The target is a HicA-family addiction module toxin from the Patescibacteria group: MPKLPIVMPGKVVKALKRAGFIKARQTGSHLILWHPETKTTVSIPIHPKTLKKGLLSGIIKESNLTLEEFLKLL

The starting binder is an antibody Fv: VH: EVQLVQSGAEVKKPGSSVKVSCKASGGTFENAQFSWVRQAPGQGLEWMGVITFDVRFANYAQKFQGRVTITADESTSTAYMELSSLRSEDTAVYYCARRMEYTAAIGSWGQGTLVTVSS VL: NFMLTQPHSVSESPGKTVTISCTRSSGNVGNFVFQWYQQRPGSAPTTVIYENSKRPSGVPDRFSGSIDSSSNSASLTISGLKTEDEADYYCQSGDRDANNYVFGGGTKLTVL

In silico complex, binder last:
């Protein structure tokens, strides 16, 4: 069973872009990514520290990726 | 508005490779995604893959996985598609296509590049 | 992976209305977006419908798009047919998993 990684917001953004997400907008301290084919949106806080594991898990779930799929895109 | 200009027609032998270029002008590259789509004579459109410029990452259609390589040169605003191990059924017009910003739709198409594979 | 199925050809008289279907083989049609492209002979395709029902600037309002979740399909409807509408029409949709574009097989529209 793969474990949730310890990652900075920037790495999460890159992984999601590799999965086909693109920048929709930035609202305050959050970057909003959007998948053009499914209309799925994900909000990622942009800050100079790693994401809390609960928040990361929620982002992965909102993106409709499995943890295994997400890890392959890091 | 984005204009896409592709390299010229090519004639190739079976077993060789072809590399087609697509130079973009106009527009922004922040969210740029460039697809390659081919069309064999008398046939429909077939998506081959896409490159996301920002992260230099390509995704490929399963049919072409292992034979196609899509790359980009940000400094020249050019995308490339290389197809290896060519066969006669790879004879087609190859289009580059750029996704319309903030939609799933293709907004700009190149003029097409005819690749003929014959012995 | 999934397929998009279109009729091979349709024909209709000028001034009439035609509908071209596009059936998705898997996944709920409501979870994805569909595009429609027109390709005239000797030319690259152009977009006539995007995001199911939206028209790019310059596309006449006689082109419309719709989704039907009961048949799991998208449709392109062209009313007031003109001879210039004679072309091949392709639907396109994507797959979340692979950032994968899939085109339908295309429909040749003949305006008689």
């Amino acid at each position: 069973m793969p474990k949730l990684p310890i990652v900075m917001p920037g790495k999460v953004v890159k992984a999601l872009k590799r999965a086909g997400f693109i920048k929709a907008r930035q609202t305050g301290s959050h970057l909003i990514l959007w998948h053009p084919e499914t209309k799925t949106t994900v909000s990622i806080p942009i800050h100079p520290k790693t994401l809390k594991k609960g928040l990361l898990s929620g982002i992965i779930k909102e993106s409709n990726l499995t943890l295994e799929e997400f890890l392959k895109l890091l | 508005e984005v204009q896409l200009v592709q390299s010229g027609a090519e004639v190739k032998k079976p077993g060789s490779s072809v590399k087609v270029s697509c130079k973009a002008s106009g527009g922004t590259f922040e969210n740029a995604q460039f697809s390659w789509v081919r069309q064999a004579p008398g046939q429909g459109l077939e998506w081959m893959g896409v490159i996301t410029f920002d992260v230099r990452f390509a995704n490929y259609a399963q049919k072409f996985q292992g034979r196609v390589t899509i790359t980009a040169d940000e400094s020249t605003s050019t995308a490339y598609m290389e197809l290896s191990s060519l066969r006669s059924e790879d004879t087609a017009v190859y289009y580059c296509a750029r996704r319309m910003e903030y939609t799933a739709a293709i907004g700009s198409w190149g003029q097409g590049t005819l690749v003929t594979v014959s012995s | 992976n999934f397929m998009l199925t279109q009729p091979h050809s349709v024909s209709e008289s000028p001034g009439k209305t035609v509908t071209i279907s596009c059936t998705r083989s898997s996944g709920n049609v409501g979870n994805f977006v569909f595009q429609w492209y027109q390709q005239r002979p000797g030319s690259a395709p152009t977009t006539v419908i995007y995001e199911n029902s939206k028209r790019p600037s310059g596309v006449p309002d006689r082109f419309s798009g719709s989704i039907d979740s009961s048949s799991n399909s998208a449709s392109l409807t062209i009313s007031g047919l003109k001879t210039e509408d004679e072309a091949d029409y392709y639907c396109q949709s994507g797959d979340r998993d692979a950032n994968n574009y899939v085109f339908g097989g295309g429909t040749k529209l003949t305006v008689l």

The site spans a helical stretch around Lys17, strand residues Ile22 and Lys23, the segment from His35 to Lys39, and a patch around Asn64 and Glu69. Binder residues carry the prefix VH or VL, and unprefixed residues are the target's. Numbering is sequential along each chain. All structures and binding effects here are predicted by a model, and none is an experimental finding. Each variant is compared with its parent, the best design so far.

What happens with isoleucine in place of both VL Asp97 and VL Ala98, in CDR-L3?

Predicted binding is much stronger, and this variant becomes the parent. The aspartate sits near the like-charged Glu69, whereas VL Ile97 rests against Ala19, Leu65 and Glu69. The alanine has no stable contact, whereas VL Ile98 meets Ala19 and Gly20 and forms a backbone-to-backbone hydrogen bond with Ala19. Less repulsion and more nonpolar contact probably both help, though the changes are not tested separately.

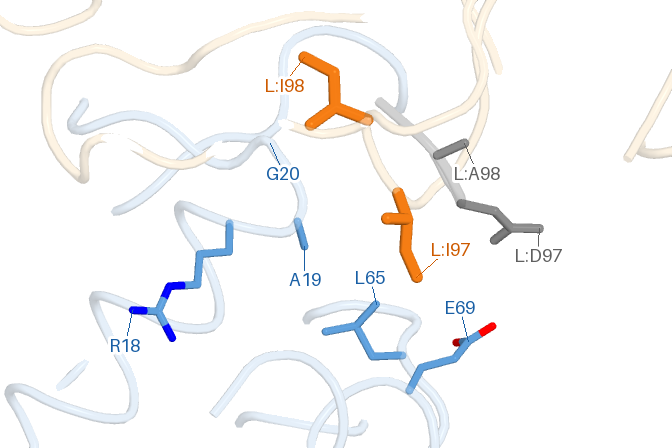
Isoleucines replace VL Asp97 and VL Ala98 near Ala19, Gly20, Leu65 and Glu69, with old side chains gray, new ones orange and target residues blue. In every panel, a dashed line is a polar contact in that particular model; the text counts only contacts that most of the models share.

What follows from isoleucine in place of VL Gly94 and asparagine in place of VL Arg96, in the same loop?

Predicted affinity falls sharply. The arginine hydrogen-bonds to His35 and Asn64 and forms a salt bridge with Glu69, none of which asparagine retains. VL Ile94 touches Glu37 but lacks the glycine's backbone hydrogen bond to it. Either loss could explain the result.

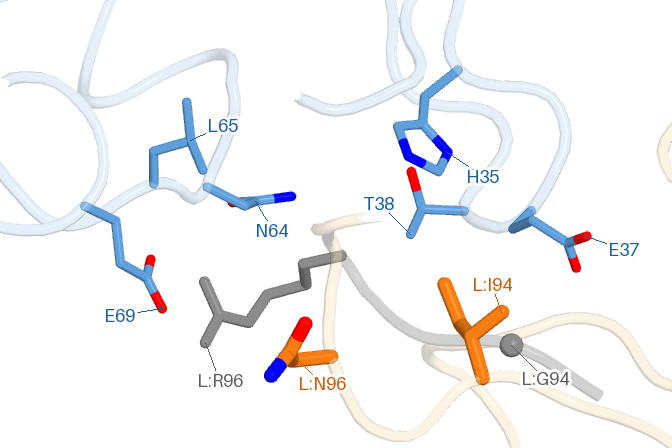
Isoleucine replaces VL Gly94 and asparagine replaces VL Arg96, near His35, Glu37, Asn64 and Glu69.

How does serine in place of VH Asn31, in CDR-H1, fare with leucine in place of VL Arg96?

Predicted binding is much weaker. Serine gives up the asparagine's contact with Ile22 and its hydrogen bond to the Lys23 backbone. Leucine keeps the backbone bond to His35 and lies against Phe21, His35 and Asn64, but its nonpolar side chain cannot bond to Asn64 or pair with Glu69.

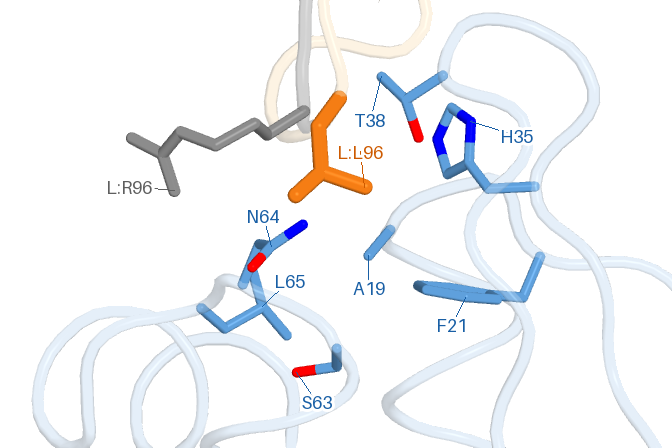
Leucine replaces VL Arg96 near Phe21, His35 and Asn64.

What does arginine in place of VL Tyr101, in CDR-L3, do?

Predicted affinity rises, and the change is carried forward. In the parent the tyrosine has no lasting contact with the target, while arginine forms a salt bridge with Glu37. Giving this acidic loop residue a positive partner is the likely benefit.

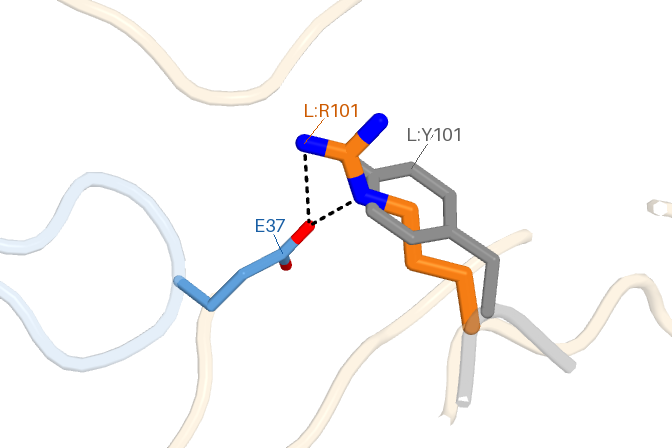
Arginine replaces VL Tyr101 beside Glu37.

What about arginine in place of VL Gly94?

Predicted binding is far weaker. This arginine also forms a salt bridge with Glu37, and it touches Thr38, but the glycine's backbone bond to Glu37 disappears. So do the bond from VL Arg96 to His35 and the salt bridge from VH Glu30 to Lys23. Isoleucine here loses the same Glu37 bond, suggesting that a bulky side chain keeps the backbone from seating properly.

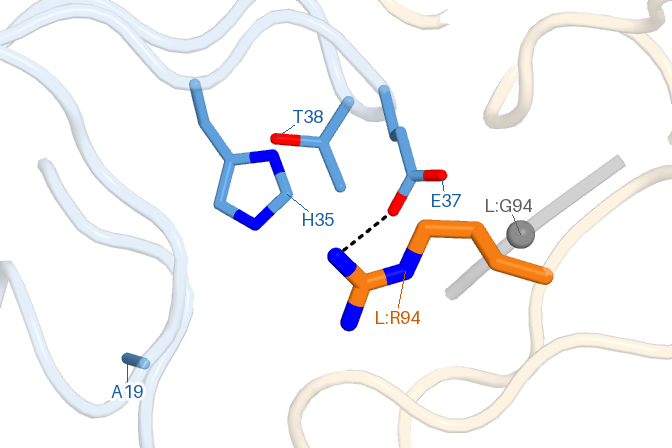
Arginine replaces VL Gly94 near His35, Glu37 and Thr38.

What comes of isoleucine in place of VH Ala104, in CDR-H3, with valine in place of VL Arg96?

Predicted affinity falls steeply. Isoleucine touches Pro36 and Glu37 just as alanine does. Valine keeps the backbone bond to His35 and meets Thr38, but loses the arginine's links to Asn64 and Glu69. That loss is the more visible explanation, although the isoleucine may contribute.

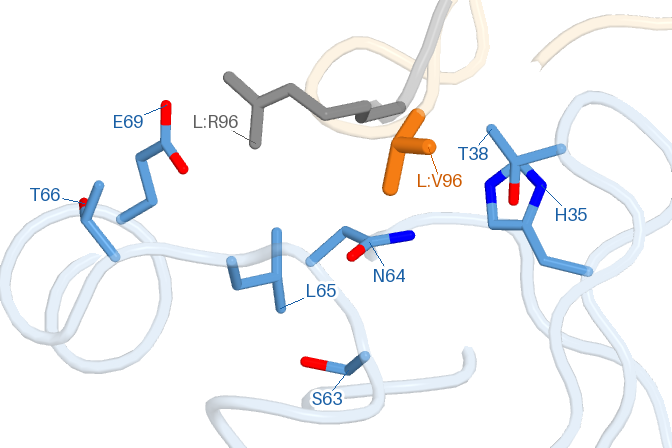
Valine replaces VL Arg96 near His35, Thr38, Asn64 and Glu69.

How does the design respond to valine in place of VH Tyr102, in CDR-H3, and lysine in place of VL Asp95, in CDR-L3?

Its predicted binding is weaker. Before and after, the VH position only grazes Trp34, and the VL position only brushes His35, Glu37 and Thr38. Elsewhere VH Asn59 loses a hydrogen bond to the Arg18 backbone, but the contacts offer no clear cause.

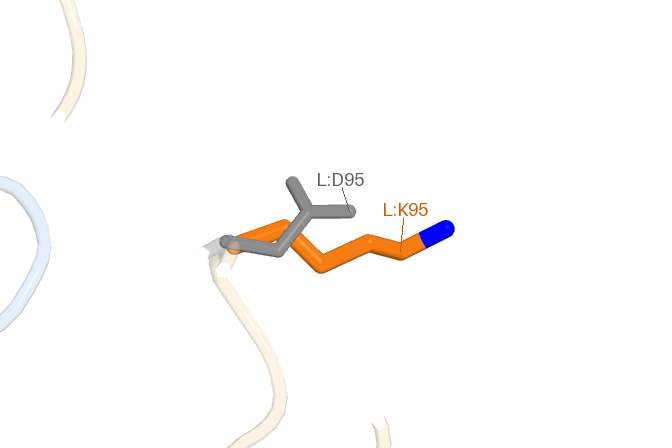
Lysine replaces VL Asp95, with no target residue near enough to draw.

What if valine in place of VH Tyr102 comes with methionine in place of VH Asp54, in CDR-H2?

Predicted affinity falls a long way. The aspartate lies against Lys17 in a salt bridge, whereas uncharged methionine finds no stable partner. The valine gains a backbone hydrogen bond to Trp34. Since the previous variant shares this valine and suffers less, the missing charge pair is the likelier cause.

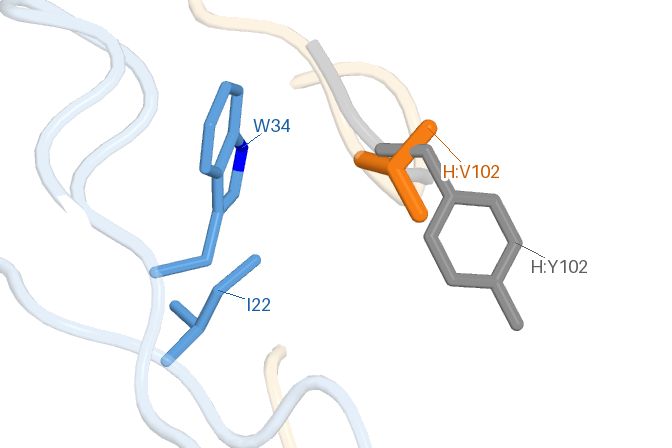
Valine replaces VH Tyr102 near Ile22 and Trp34.

What is the effect of glutamine in place of VH Glu30, in CDR-H1, and lysine in place of VH Phe57, in CDR-H2?

Predicted binding is much weaker. Neutral glutamine loses the salt bridge with Lys23. The phenylalanine ring lies across Arg18 and Leu73, while lysine hardly reaches Arg18 and carries the same charge. Both changes remove interactions, so the cost cannot be assigned to either alone.

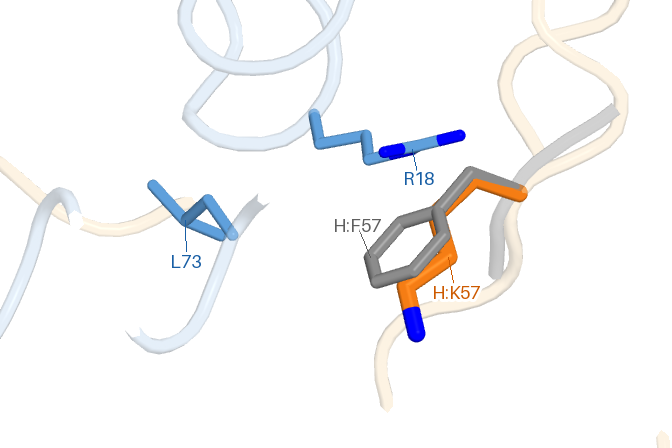
Lysine replaces VH Phe57 near Arg18 and Leu73.

What happens with aspartate in place of VH Phe34, in CDR-H1, and glycine in place of VH Met100, in CDR-H3?

Predicted binding is stronger, and both changes join the parent. Neither position has a persistent target contact before or after, and the only gain is VL Arg96 settling against Asn64 again. The contacts leave this largely unexplained, though removing bulky side chains might let the loops adjust.

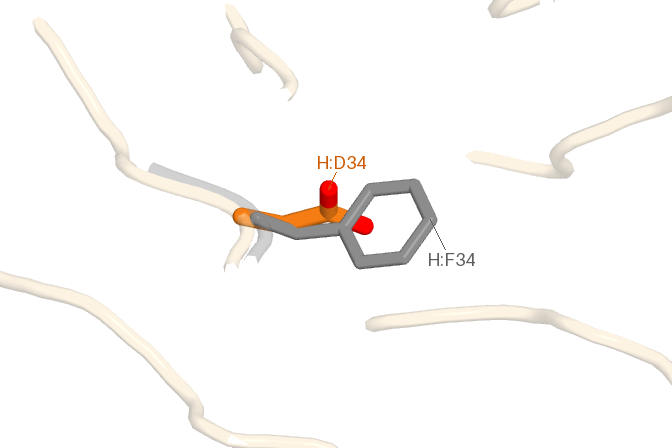
Aspartate replaces VH Phe34, with no target residue close enough to show.

How does methionine in place of VH Phe57 fare?

Predicted affinity falls sharply. Methionine keeps the contact with Arg18 but loses Leu73, and hydrogen bonds from VH Gln33 and VH Asn59 to the target backbone also vanish. Neither methionine nor lysine spans Arg18 and Leu73, which suggests that this surface suits a broad, rigid ring better than a flexible chain.

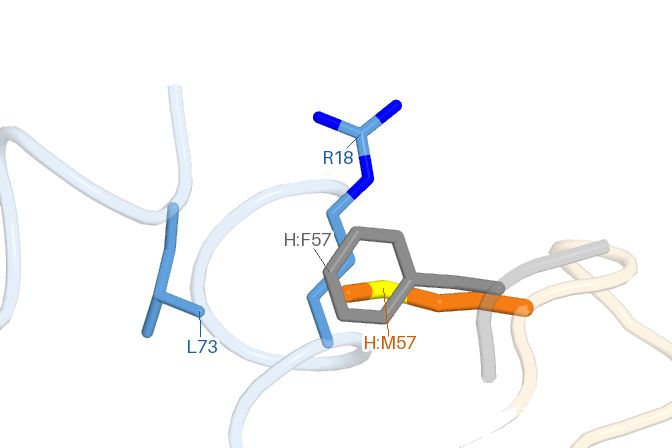
Methionine replaces VH Phe57 near Arg18 and Leu73.

What follows from leucine in place of VL Phe32, in CDR-L1, and tyrosine in place of VL Glu51, in CDR-L2?

Predicted binding is weaker. Leucine loses the ring's contact with Thr38. Tyrosine still touches Lys39, reaches Trp34 and hydrogen-bonds to the Pro36 backbone, but gives up the glutamate's salt bridge with Lys39. VL Val33 also loses its backbone bond to Glu37. The new contacts apparently do not repay these losses.

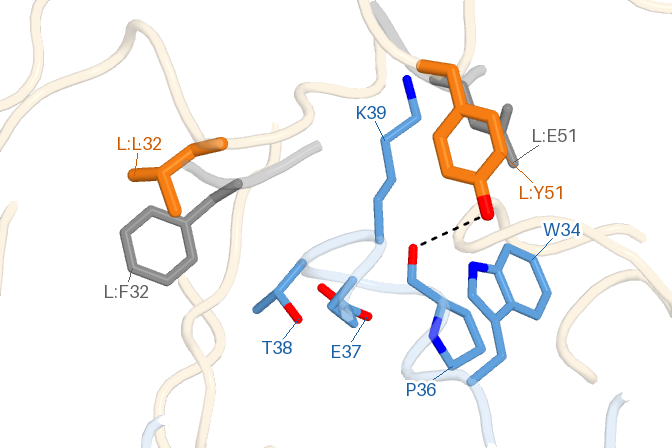
Leucine replaces VL Phe32 and tyrosine replaces VL Glu51, near Trp34, Pro36, Thr38 and Lys39.

What about aspartate in place of VH Arg56, in CDR-H2, with glutamate in place of VH Gly100?

Predicted affinity is essentially unchanged, and the parent stays. Neither position engages the target steadily in either design, which may be why the added negative charge is tolerated.

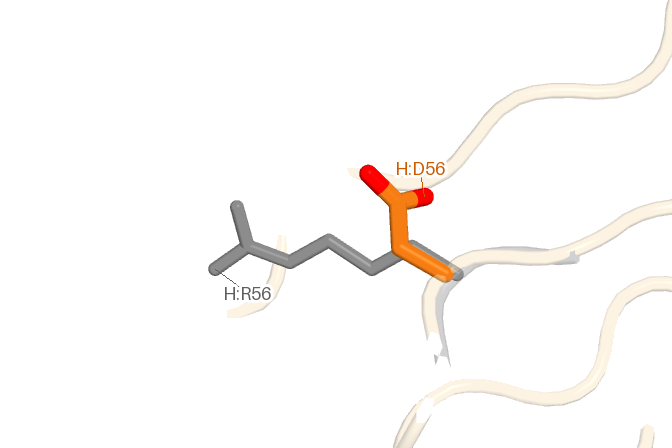
Aspartate replaces VH Arg56, with no target residue within drawing range.

What does tryptophan in place of VH Val55, in CDR-H2, do?

Predicted binding is far weaker. Valine fits against Lys14 and Lys17. Tryptophan keeps Lys17 but trades Lys14 for Ile22, Lys23 and Leu33, while VH Glu30 loses its salt bridge with Lys23 and VH Gln33 its bond to Gly20. The large ring seems to make room for itself at its neighbours' expense.

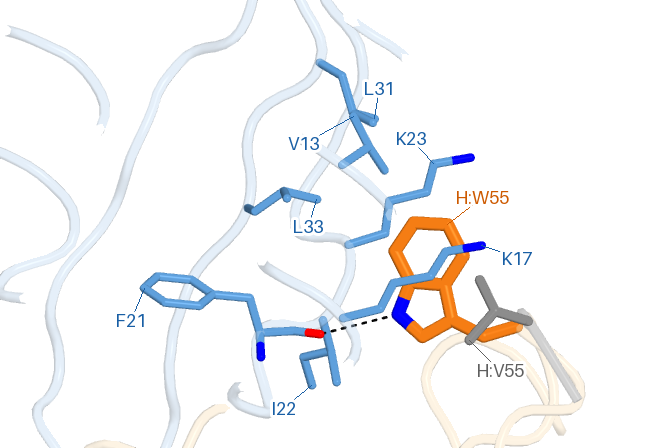
Tryptophan replaces VH Val55 near Lys17, Ile22, Lys23 and Leu33, with the old binder overlaid on the new pose.

What comes of threonine in place of VL Asn100 and lysine in place of VL Arg101, both in CDR-L3?

Predicted affinity falls. Lysine preserves the salt bridge with Glu37, and threonine skims that residue where asparagine has no stable contact. However, VL Arg96 loses its bond to His35 and its close fit against Asn64, and VH Asn59 its bond to Arg18. Keeping the charge may not be enough to keep the loop's geometry, though either change could be responsible.

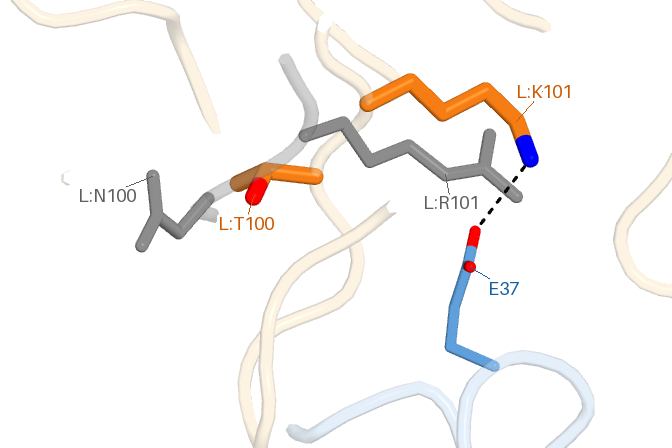
Threonine replaces VL Asn100 and lysine replaces VL Arg101, beside Glu37.

How does phenylalanine in place of VH Ala104 fare with valine in place of VL Arg96?

Predicted binding is much weaker. Phenylalanine retains the alanine's contact with Pro36 but not with Glu37. Valine nestles against Thr38, Asn64 and Leu65, yet again lacks the hydrogen bond to Asn64 and the salt bridge with Glu69. Nonpolar contact appears a poor substitute for these links.

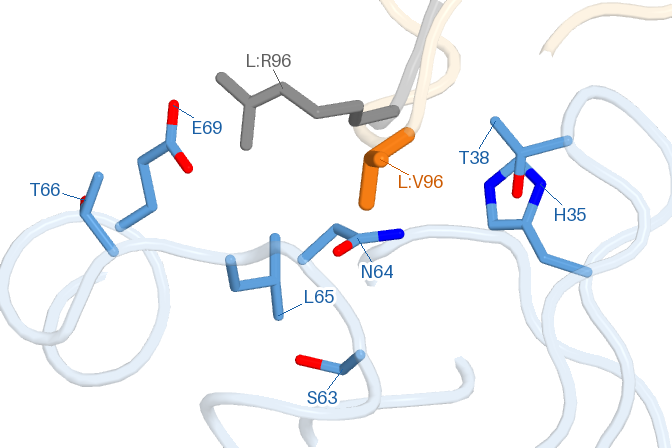
Valine replaces VL Arg96 near Thr38, Asn64, Leu65 and Glu69.

What is the effect of glycine in place of VL Val33, in CDR-L1, and tryptophan in place of VL Ile98?

Predicted affinity falls. The valine touches Glu37 and Lys39 and shares a backbone hydrogen bond with Glu37, which glycine merely grazes. Tryptophan, despite its size, only brushes Arg18 and Ala19, losing the isoleucine's backbone bond and its fit against Ala19 and Gly20. Both spots may prefer a medium-sized branched side chain.

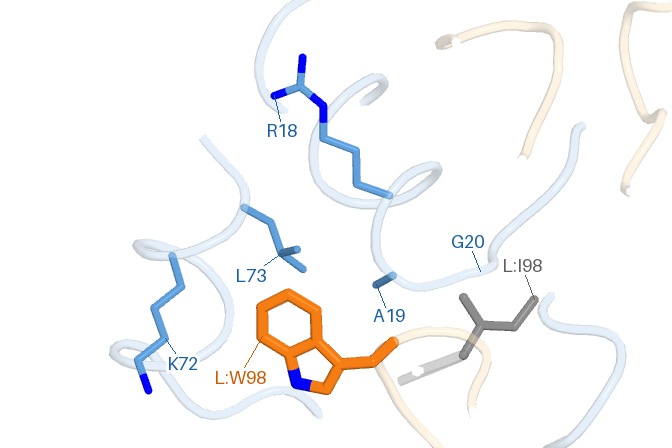
Tryptophan replaces VL Ile98 near Arg18, Ala19 and Gly20.

What happens with arginine in place of VH Glu30 and asparagine in place of VH Arg99, the latter in CDR-H3?

Predicted binding is weaker. Reversing the glutamate's charge removes the salt bridge with Lys23. Asparagine, probably too short, loses the contacts that VH Arg99 makes with Ile22 and Pro36. The salt bridge from VL Glu51 to Lys39 also disappears.

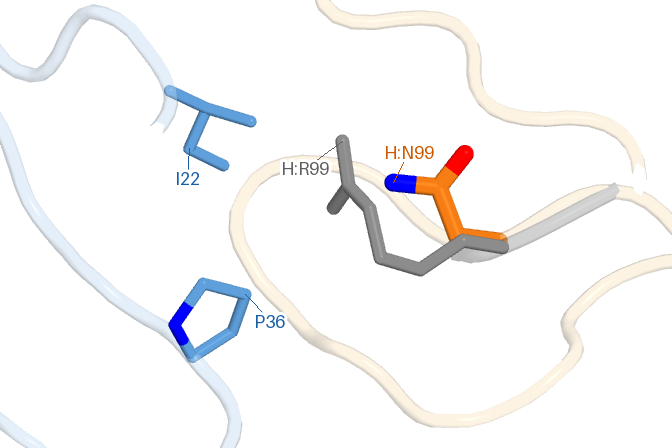
Asparagine replaces VH Arg99 near Ile22 and Pro36.

The best design overall carries VH Asp34, VH Gly100, VL Ile97, VL Ile98 and VL Arg101. Its predicted binding is much stronger than the starting design's, and its interface is modelled with confidence.

Its sequence is: VH: EVQLVQSGAEVKKPGSSVKVSCKASGGTFENAQDSWVRQAPGQGLEWMGVITFDVRFANYAQKFQGRVTITADESTSTAYMELSSLRSEDTAVYYCARRGEYTAAIGSWGQGTLVTVSS VL: NFMLTQPHSVSESPGKTVTISCTRSSGNVGNFVFQWYQQRPGSAPTTVIYENSKRPSGVPDRFSGSIDSSSNSASLTISGLKTEDEADYYCQSGDRIINNRVFGGGTKLTVL

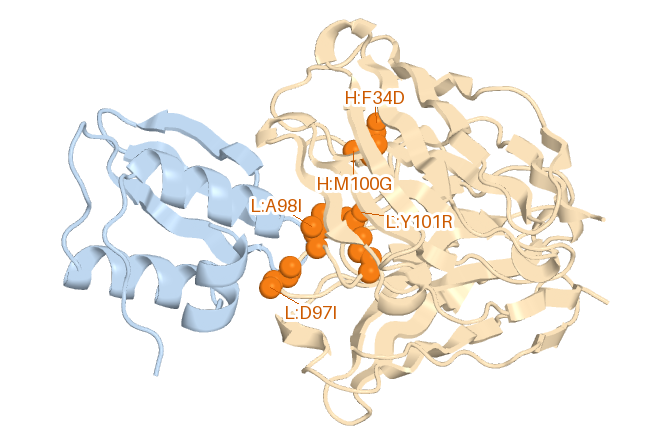
The whole final complex shows the target in pale blue, the binder in pale orange and side chains that differ from the start as orange spheres.

What, then, does this target want from a binder?

The predictions favor charges matched locally: acidic VH Glu30, VH Asp54 and VL Glu51 opposite Lys23, Lys17 and Lys39, and basic VL Arg96 and VL Arg101 opposite Glu69 and Glu37. Every variant lacking VL Arg96 has much weaker predicted binding, although each carries a second change.

They also favor nonpolar side chains of fitting shape: VL Ile97 and VL Ile98 around Ala19, the aromatic VH Phe57 across Arg18 and Leu73, and the compact VH Val55 against Lys14 and Lys17. VL Gly94 appears to need its small size to bring its backbone to Glu37. The predictions argue against placing an acid beside Glu69, adding bulk at VL Gly94 or VH Val55, and trading an existing salt bridge or backbone hydrogen bond for extra surface contact.